# Mutations at an antibody interface with a basic, glutamine-bearing site on an ASCH domain

The target is an ASCH domain-containing protein from Bacillota, and the binder is an antibody Fv with one heavy and one light chain. Every structure and every verdict on binding given here is computed, not measured. Residues are numbered sequentially along each chain.

Target sequence: MRALSLRPDYAWEVLTGEKVFEYRTWPTKHRGDLLICATAKKIEGFISRHAIVVVEVTDCQKLSDGTYAWKLDNIRCIKPFPVKGQQRLFNVDDSLIEYPCEQDIIVIDGEEYVTDQFFDQYYEALVD

Starting binder: VH: QVQLQESGPGLVAPSQSLSITCTVSGFSLTDYGVNWVRQPPGKGLEWLGMIFDDGDTAYNSALKSRLSISKDNSKSQVFLKMNSLHTDDTARYYCARINLEGDAYWGQGTTVTVSS VL: DIVLTQSPASLSASVGETVTITCRASGNIKDYLAWYQQKQGKSPQLLVYYADVLADGVPSRFSGSGSGTQYSLKINSLQPDDFGSYYCQHSKYDTITFGGGTKLEIK

Structure prediction before any mutation:
Amino acid sequence: MRALSLRPDYAWEVLTGEKVFEYRTWPTKHRGDLLICATAKKIEGFISRHAIVVVEVTDCQKLSDGTYAWKLDNIRCIKPFPVKGQQRLFNVDDSLIEYPCEQDIIVIDGEEYVTDQFFDQYYEALVD
Amino acid sequence: QVQLQESGPGLVAPSQSLSITCTVSGFSLTDYGVNWVRQPPGKGLEWLGMIFDDGDTAYNSALKSRLSISKDNSKSQVFLKMNSLHTDDTARYYCARINLEGDAYWGQGTTVTVSS
Amino acid sequence: DIVLTQSPASLSASVGETVTITCRASGNIKDYLAWYQQKQGKSPQLLVYYADVLADGVPSRFSGSGSGTQYSLKINSLQPDDFGSYYCQHSKYDTITFGGGTKLEIK
């Protein structure tokens, strides 16, 4: 799976759905699944050095200042795992990516969420 | 184990071209980019350029007209070519897997002397 | 293009002293700064990345700090093995820049 490293706080914002655009000085032709990883920078309250969440890249828009907005959609929780990133997109072995089981997922108003138990076990336990 | 090793000509005449090969092991060139860095005798490090996992390249703007970086993924080899050599191009040339995430794998370097 | 200015260019110190090396960037580099140590005749070795994250196996007497355009490497309680050259390095997504270096010599 193609992957991208973000600051731990921004990776968390993607996980929570607060961040729906990723801004870069370079464009991408990649569409489909993207593994969001948190960099090694330790920021209190966030996870570092791990793959955090899978999203879908649906668009890449050139802005008036010459930078690019990558549209992120279809947020899917995973069991976070250690990863070292690169300067741009990089490859991560798909076999390392573990999704929640059926019993770890609840549906609220037609939307899928992980249980509080799953979130506490796999996300909150790794927070710095 | 990640390893990089440079192989170059040693001595080259001015105005000629330099060709250096970086042979890598312990990782795939389809997964990681490789950088070229040089160091003149008694001087600091100067980045020359890189080739990304997808084959795209980037170059030091001051040297870009003389540089070409390519690779052969199946042979695990990265190539540096520099045209129109000057004596100022005398340096130790390194290939390295460097990124923002704490990767710092360097070859031993190969010395290139540009002299008539 | 970002220019990195290191100071001092050279430094003499005794074993057990504490030293600080600085790196000033020509623009905001947003903590994308690494520090390398290079001993005579050897390849560079990473000490610090992301301004303040120690690389694996680096002793805790090394520390990085700074933000924006001003960054520092501090070496507490110098050991004989710490003498050599030190470089700061900034990476953009398609560009790498090194500082001019600092030679740390035994007094």

The site poses a problem of charge and polarity. Arginines and lysines (R2, R7, K41, R49, K84, R88) ring a loop, G85 to L89, that offers backbone groups and two glutamine side chains. W26 and F90 add aromatic surface. A binder has to answer the positive charges, satisfy the polar loop and still fit closely. Each candidate below is built on the running best, which at first is the starting binder.

## 1. Heavy E101D

Heavy E101, in CDR-H3, packs on target T39, K84 and G85, and its side chain hydrogen-bonds to the backbone of A40. The mutation shortens this acid by one carbon.

Where E101D is made, this binder's predicted affinity climbs, and the candidate becomes the running best. In the model, the D101 side chain hydrogen-bonds to the backbone of both A40 and G85 and still packs on K84. The shorter acid probably fits this spot better while keeping its negative charge near the lysine.

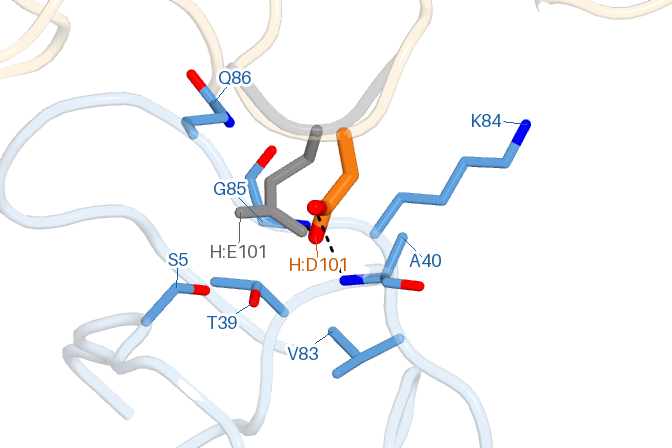
Close-up of heavy E101D with target residues A40, K84 and G85 nearby; the old side chain is gray, the new one orange and the target blue. These views use one predicted model apiece and draw its polar contacts as dashes; the text counts only contacts that most of the models share.

## 2. Heavy D101N + light Y50G + light T95R

Heavy D101 makes the contacts just described. Light Y50, in CDR-L2, packs on T39, A40 and K41, while light T95, in CDR-L3, only grazes Q87.

With D101N + Y50G + T95R, the affinity of the binder for the target is predicted to fall a long way, so the running best stands. No new contacts can be read, because the model does not place this candidate reliably. Losing an acid and an aromatic ring while adding a positive charge plausibly suits a basic site badly, but the three effects cannot be separated.

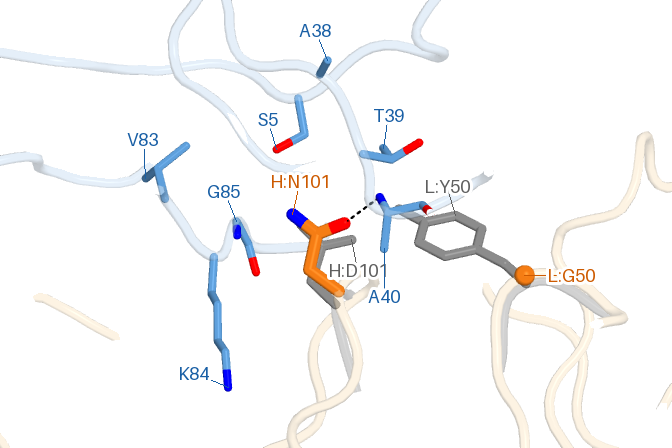
Close-up of heavy D101N and light Y50G, with target residues T39, A40, K84 and G85.

## 3. Light V53F

Light V53, in CDR-L2, sits at the edge of the interface, lightly touching A40, K41 and R49. The mutation puts a large aromatic ring there.

Quick pass on V53F: it seems to hurt binding, by prediction, and is not carried forward. F53 does gain packing on A40, K42 and R49, but the neighboring light D52 loses its salt bridge with K41. The bulk of the ring may cost more than its added contact returns.

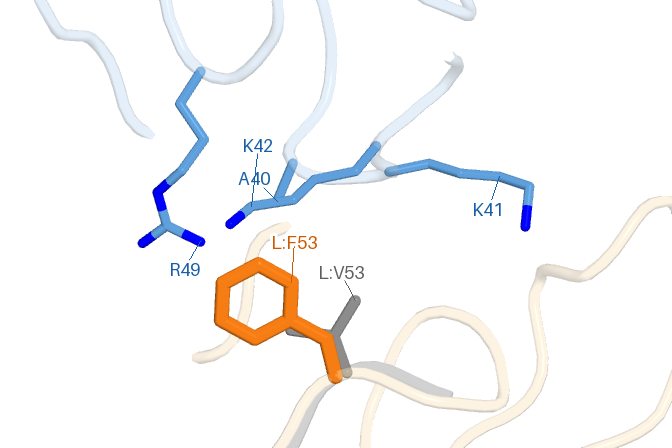
Close-up of light V53F with target residues A40, K41, K42 and R49.

## 4. Light Y49W + light Y93L

Light Y49, a framework residue, lightly touches A40 and R49. Light Y93, in CDR-L3, packs on T25.

Mutant Y49W + Y93L; the target binding is predicted to be greatly diminished, and the running best is unchanged. The interface is not modelled with enough confidence to list new contacts. Both mutations remove a tyrosine hydroxyl, and Y93L also removes a ring, so lost polarity or aromaticity may matter; which mutation does the damage is unknown.

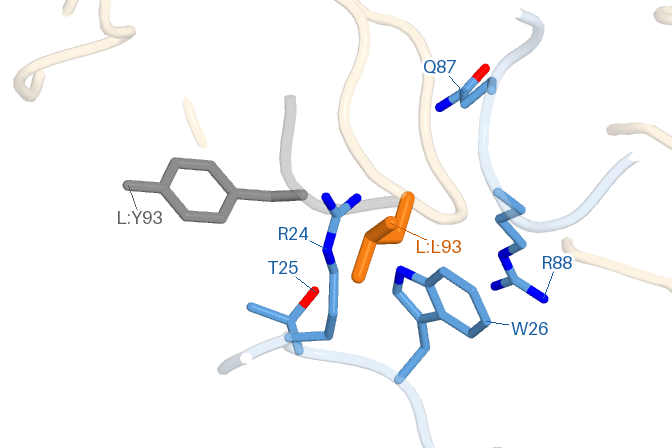
Close-up of light Y93L, laid onto the earlier design's pose, with target residues T25, W26, Q87 and R88.

## 5. Heavy F52V + light D94K

Heavy F52, in CDR-H2, packs on R88. Light D94, in CDR-L3, forms a salt bridge with the same arginine and also packs on and hydrogen-bonds to W26.

Where F52V + D94K is made, this binder's predicted affinity slips badly, and the pair is dropped. Again the pose is too uncertain to show what replaces the old contacts. A likely contributor is charge: lysine at light 94 would set a positive group near R88 where a negative one had been.

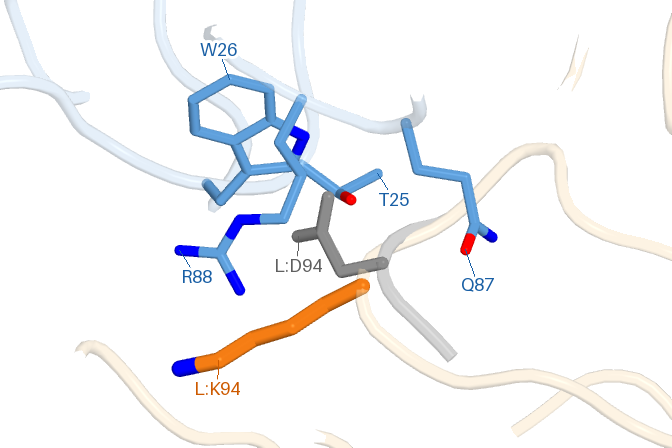
Close-up of light D94K with target residues W26, Q87 and R88.

## 6. Heavy G33N + light V53I

Heavy G33, in CDR-H1, has only slight contact with Q86. Light V53 still sits loosely by A40, K41 and R49, and isoleucine enlarges it modestly.

With G33N + V53I, the affinity of the binder for the target is predicted to rise, and both mutations enter the running best. N33 forms a backbone hydrogen bond to Q86, and its side chain bonds to the backbone of Q87. I53 packs on A40. A polar side chain facing a polar loop is a reasonable explanation, although the two mutations are not tested apart, and heavy D54 loses a salt bridge with R2.

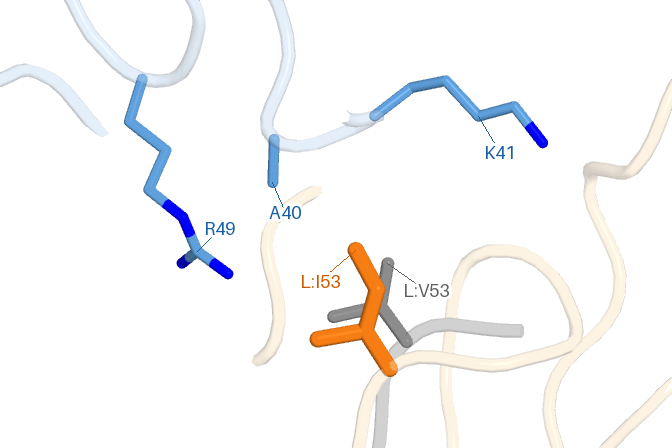
Close-up of light V53I with target residues A40, K41 and R49.

## 7. Light K30D

Light K30, in CDR-L1, has no steady contact with the target. The mutation reverses its charge.

Quick pass on K30D: it seems to help binding, by prediction, and it joins the running best. D30 forms a salt bridge with R7. As the only mutation made, it can take the credit, and the likely reason is simple attraction between opposite charges.

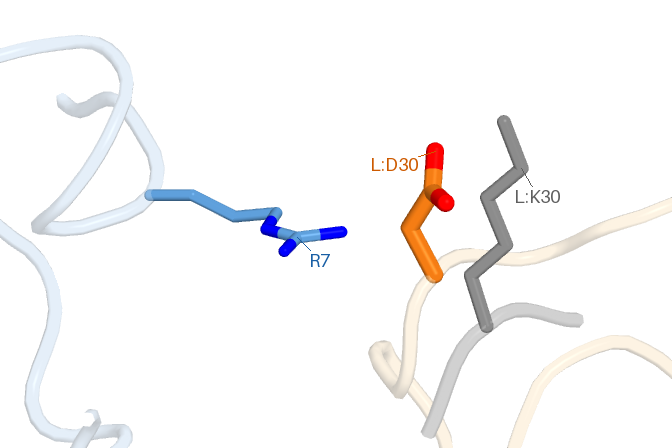
Close-up of light K30D with target residue R7.

## 8. Heavy D53S + heavy D56Q + light Y50S

Two CDR-H2 acids are replaced here: heavy D53 forms a salt bridge with R2, and heavy D56 forms one with R88. Light Y50 packs on T39, A40 and K41.

Mutant D53S + D56Q + Y50S; the target binding is predicted to be diminished, and the running best stays. S53 hydrogen-bonds to the backbone of L89, Q56 hydrogen-bonds to R88, and S50 keeps packing only on K41. Neutral hydrogen bonds probably do not make up for two lost salt bridges, though the smaller residue at light 50 may share the blame.

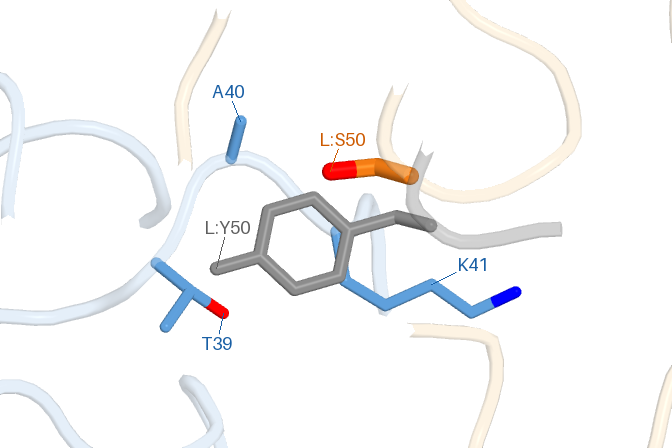
Close-up of light Y50S with target residues T39, A40 and K41.

## 9. Heavy D101Y + light I53D + light T95V

Heavy D101 bonds to the backbone of A40 and G85 and packs on K84. Light I53 packs on A40, and light T95 makes a backbone hydrogen bond to Q87.

Where D101Y + I53D + T95V is made, this binder's predicted affinity slips heavily, and nothing is carried forward. Y101 packs on T39, K84 and G85 and hydrogen-bonds to S5; D53 forms salt bridges with K42 and R49; V95 loses its bond to Q87. The contacts gained do not account for so large a drop. Loss of the acid beside K84 may contribute.

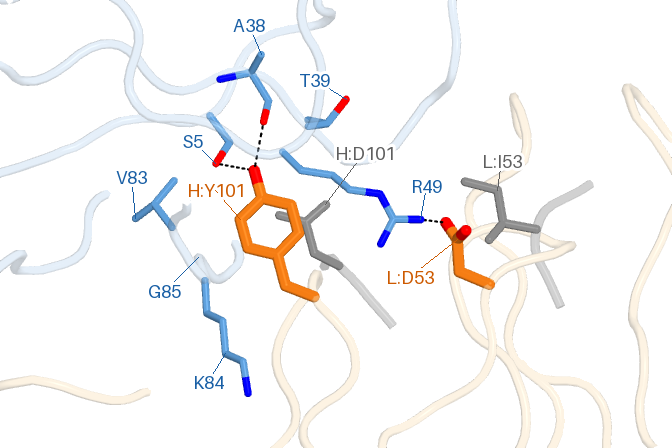
Close-up of heavy D101Y and light I53D, with target residues S5, T39, R49, K84 and G85.

## 10. Heavy N33P + light Y50V

Heavy N33 holds Q86 and Q87 through its hydrogen bonds, and light Y50 packs on T39, A40 and K41.

With N33P + Y50V, the affinity of the binder for the target is predicted to fall, leaving the running best in place. P33 keeps only faint contact with Q86, while V50 retains A40 and K41 but not T39. Proline's side chain cannot hydrogen-bond, which probably matters beside this polar loop; the share due to valine is unresolved.

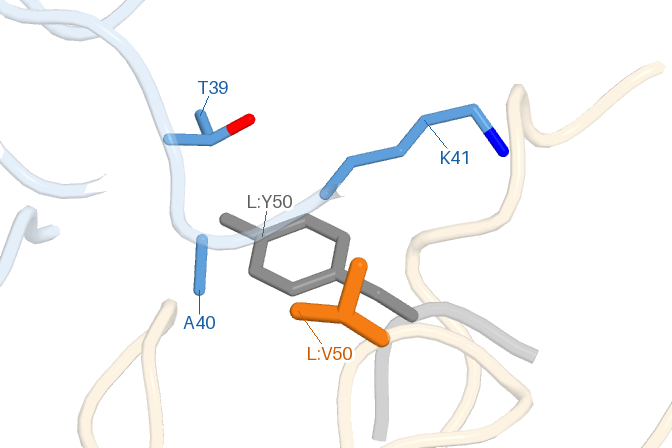
Close-up of light Y50V with target residues T39, A40 and K41.

## 11. Heavy D53E + light Y32E + light Y93F

Heavy D53 pairs with R2. Light Y32, in CDR-L1, lightly touches R7 and T39. Light Y93 packs on T25 and makes a backbone hydrogen bond to Q87.

Quick pass on D53E + Y32E + Y93F: the combination seems to hurt binding, by prediction, and is set aside. E53 keeps the salt bridge with R2 and adds a hydrogen bond to N91, E32 has no steady contact, and F93 keeps T25 but loses the bond to Q87. That loss may contribute, but the contacts give no clear explanation.

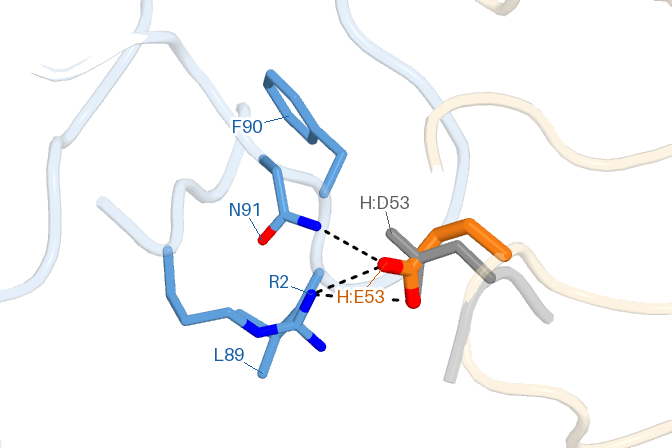
Close-up of heavy D53E with target residues R2, L89, F90 and N91.

## 12. Heavy D53A

Heavy D53 is now changed alone, cutting back the side chain that forms the salt bridge with R2.

Mutant D53A; the target binding is predicted to be diminished, and the running best keeps its aspartate. A53 has only marginal contact with L89. Since nothing else is mutated, the drop belongs to this position, most likely because R2 loses its opposite charge.

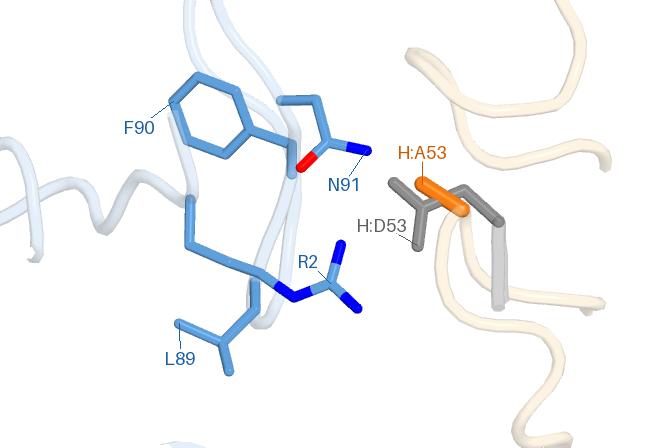
Close-up of heavy D53A with target residues R2, L89, F90 and N91.

## 13. Heavy N99T + heavy L100H + light Y32D

In CDR-H3, heavy N99 lightly touches G85 and Q86, while heavy L100 packs on Q86 and Q87 and shares a backbone-to-backbone hydrogen bond with G85. Light Y32 has slight contact with R7 and T39.

Where N99T + L100H + Y32D is made, this binder's predicted affinity climbs, and all three mutations enter the running best. T99 and H100 both pack on Q86, and D32 has no steady contact. Heavy N33 and heavy D53 also gain hydrogen bonds to Q86. Closer engagement of this glutamine may explain the gain, but no single mutation can be credited.

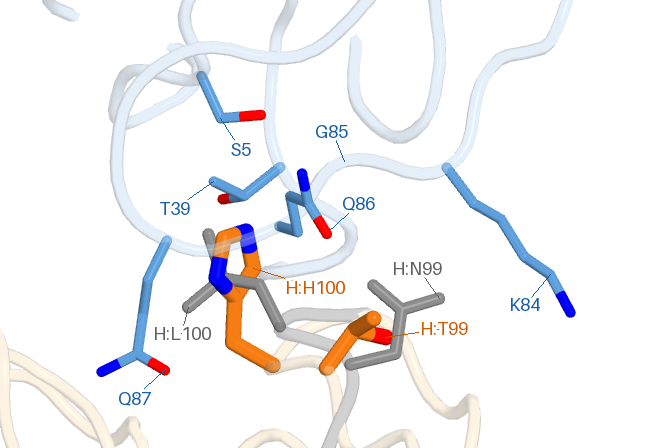
Close-up of heavy N99T and heavy L100H, with target residues K84, G85, Q86 and Q87.

## 14. Heavy N33D + heavy D103T

Heavy N33 now packs on Q86, hydrogen-bonds to it through both backbone and side chain, and bonds to the backbone of Q87. Heavy D103, in CDR-H3, forms a salt bridge with K84.

With N33D + D103T, the affinity of the binder for the target is predicted to fall steeply, and the running best stands. D33 has only weak contact with Q86, Q87 and R88, and T103 has none that lasts. The loss of both the hydrogen bonds and the salt bridge fits the result, without showing which weighs more.

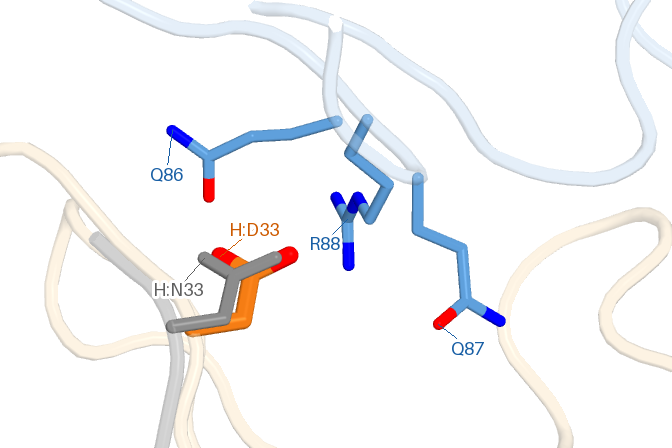
Close-up of heavy N33D with target residues Q86, Q87 and R88.

## 15. Heavy D53L + light D30K

Heavy D53 forms its salt bridge with R2 and also hydrogen-bonds to Q86. Light D30 forms a salt bridge with R7 and a backbone hydrogen bond to K41.

Quick pass on D53L + D30K: the pair seems to hurt binding, by prediction, and is not kept. L53 packs on F90, and K30 only brushes K41. Greasy contact with F90 probably does not repay the loss of two acids that face arginines.

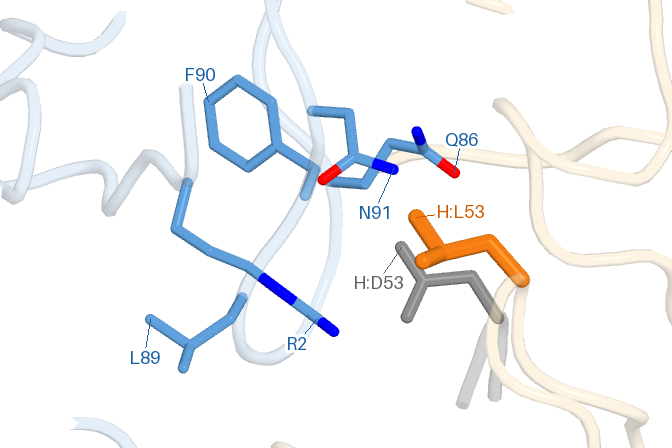
Close-up of heavy D53L with target residues R2, Q86, F90 and N91.

## The overall best and what this target wants

The overall best is the candidate from section 13, predicted to bind far better than the starting binder. It carries heavy G33N, N99T, L100H and E101D, and light K30D, Y32D and V53I.

Final binder: VH: QVQLQESGPGLVAPSQSLSITCTVSGFSLTDYNVNWVRQPPGKGLEWLGMIFDDGDTAYNSALKSRLSISKDNSKSQVFLKMNSLHTDDTARYYCARITHDGDAYWGQGTTVTVSS VL: DIVLTQSPASLSASVGETVTITCRASGNIDDDLAWYQQKQGKSPQLLVYYADILADGVPSRFSGSGSGTQYSLKINSLQPDDFGSYYCQHSKYDTITFGGGTKLEIK

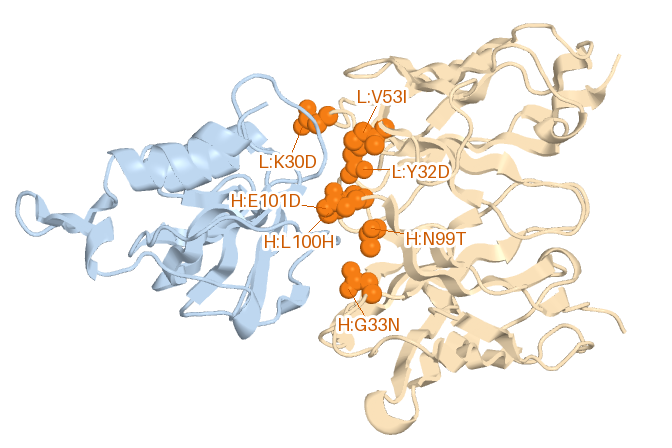
The whole final complex, with the target pale blue, the binder pale orange and the side chains that differ from the start shown as orange spheres.

The predictions favor acids placed against the basic rim. Heavy D53 facing R2 has the firmest support: alanine alone weakens predicted binding, and serine, glutamate and leucine all appear in losing combinations. Light D30 facing R7 helps on its own. At heavy 101, aspartate beats glutamate directly, and asparagine and tyrosine occur only in candidates that fall far. Heavy D56, heavy D103 and light D94 also form salt bridges, with R88, K84 and R88 respectively; each was replaced only alongside other mutations, so their individual weight is less certain.

The glutamine loop appears to want a polar, hydrogen-bonding side chain at heavy 33. Asparagine arrives in a winning pair, while proline and aspartate appear in losing ones. Threonine and histidine at heavy 99 and 100 look suitable, but only as part of a group.

On the light chain, the predictions favor keeping tyrosine at 50, where glycine, serine and valine all sit in losing combinations, and at 93, where leucine and phenylalanine do. Light 53 seems to want a modest aliphatic residue: phenylalanine alone is worse, and isoleucine came in with a gain. Light 32 remains open, since it makes no steady contact as either aspartate or glutamate.

What to avoid, on these predictions, is adding positive charge near the arginines, trading the acids for neutral or greasy side chains, and judging a mutation by its count of new contacts alone.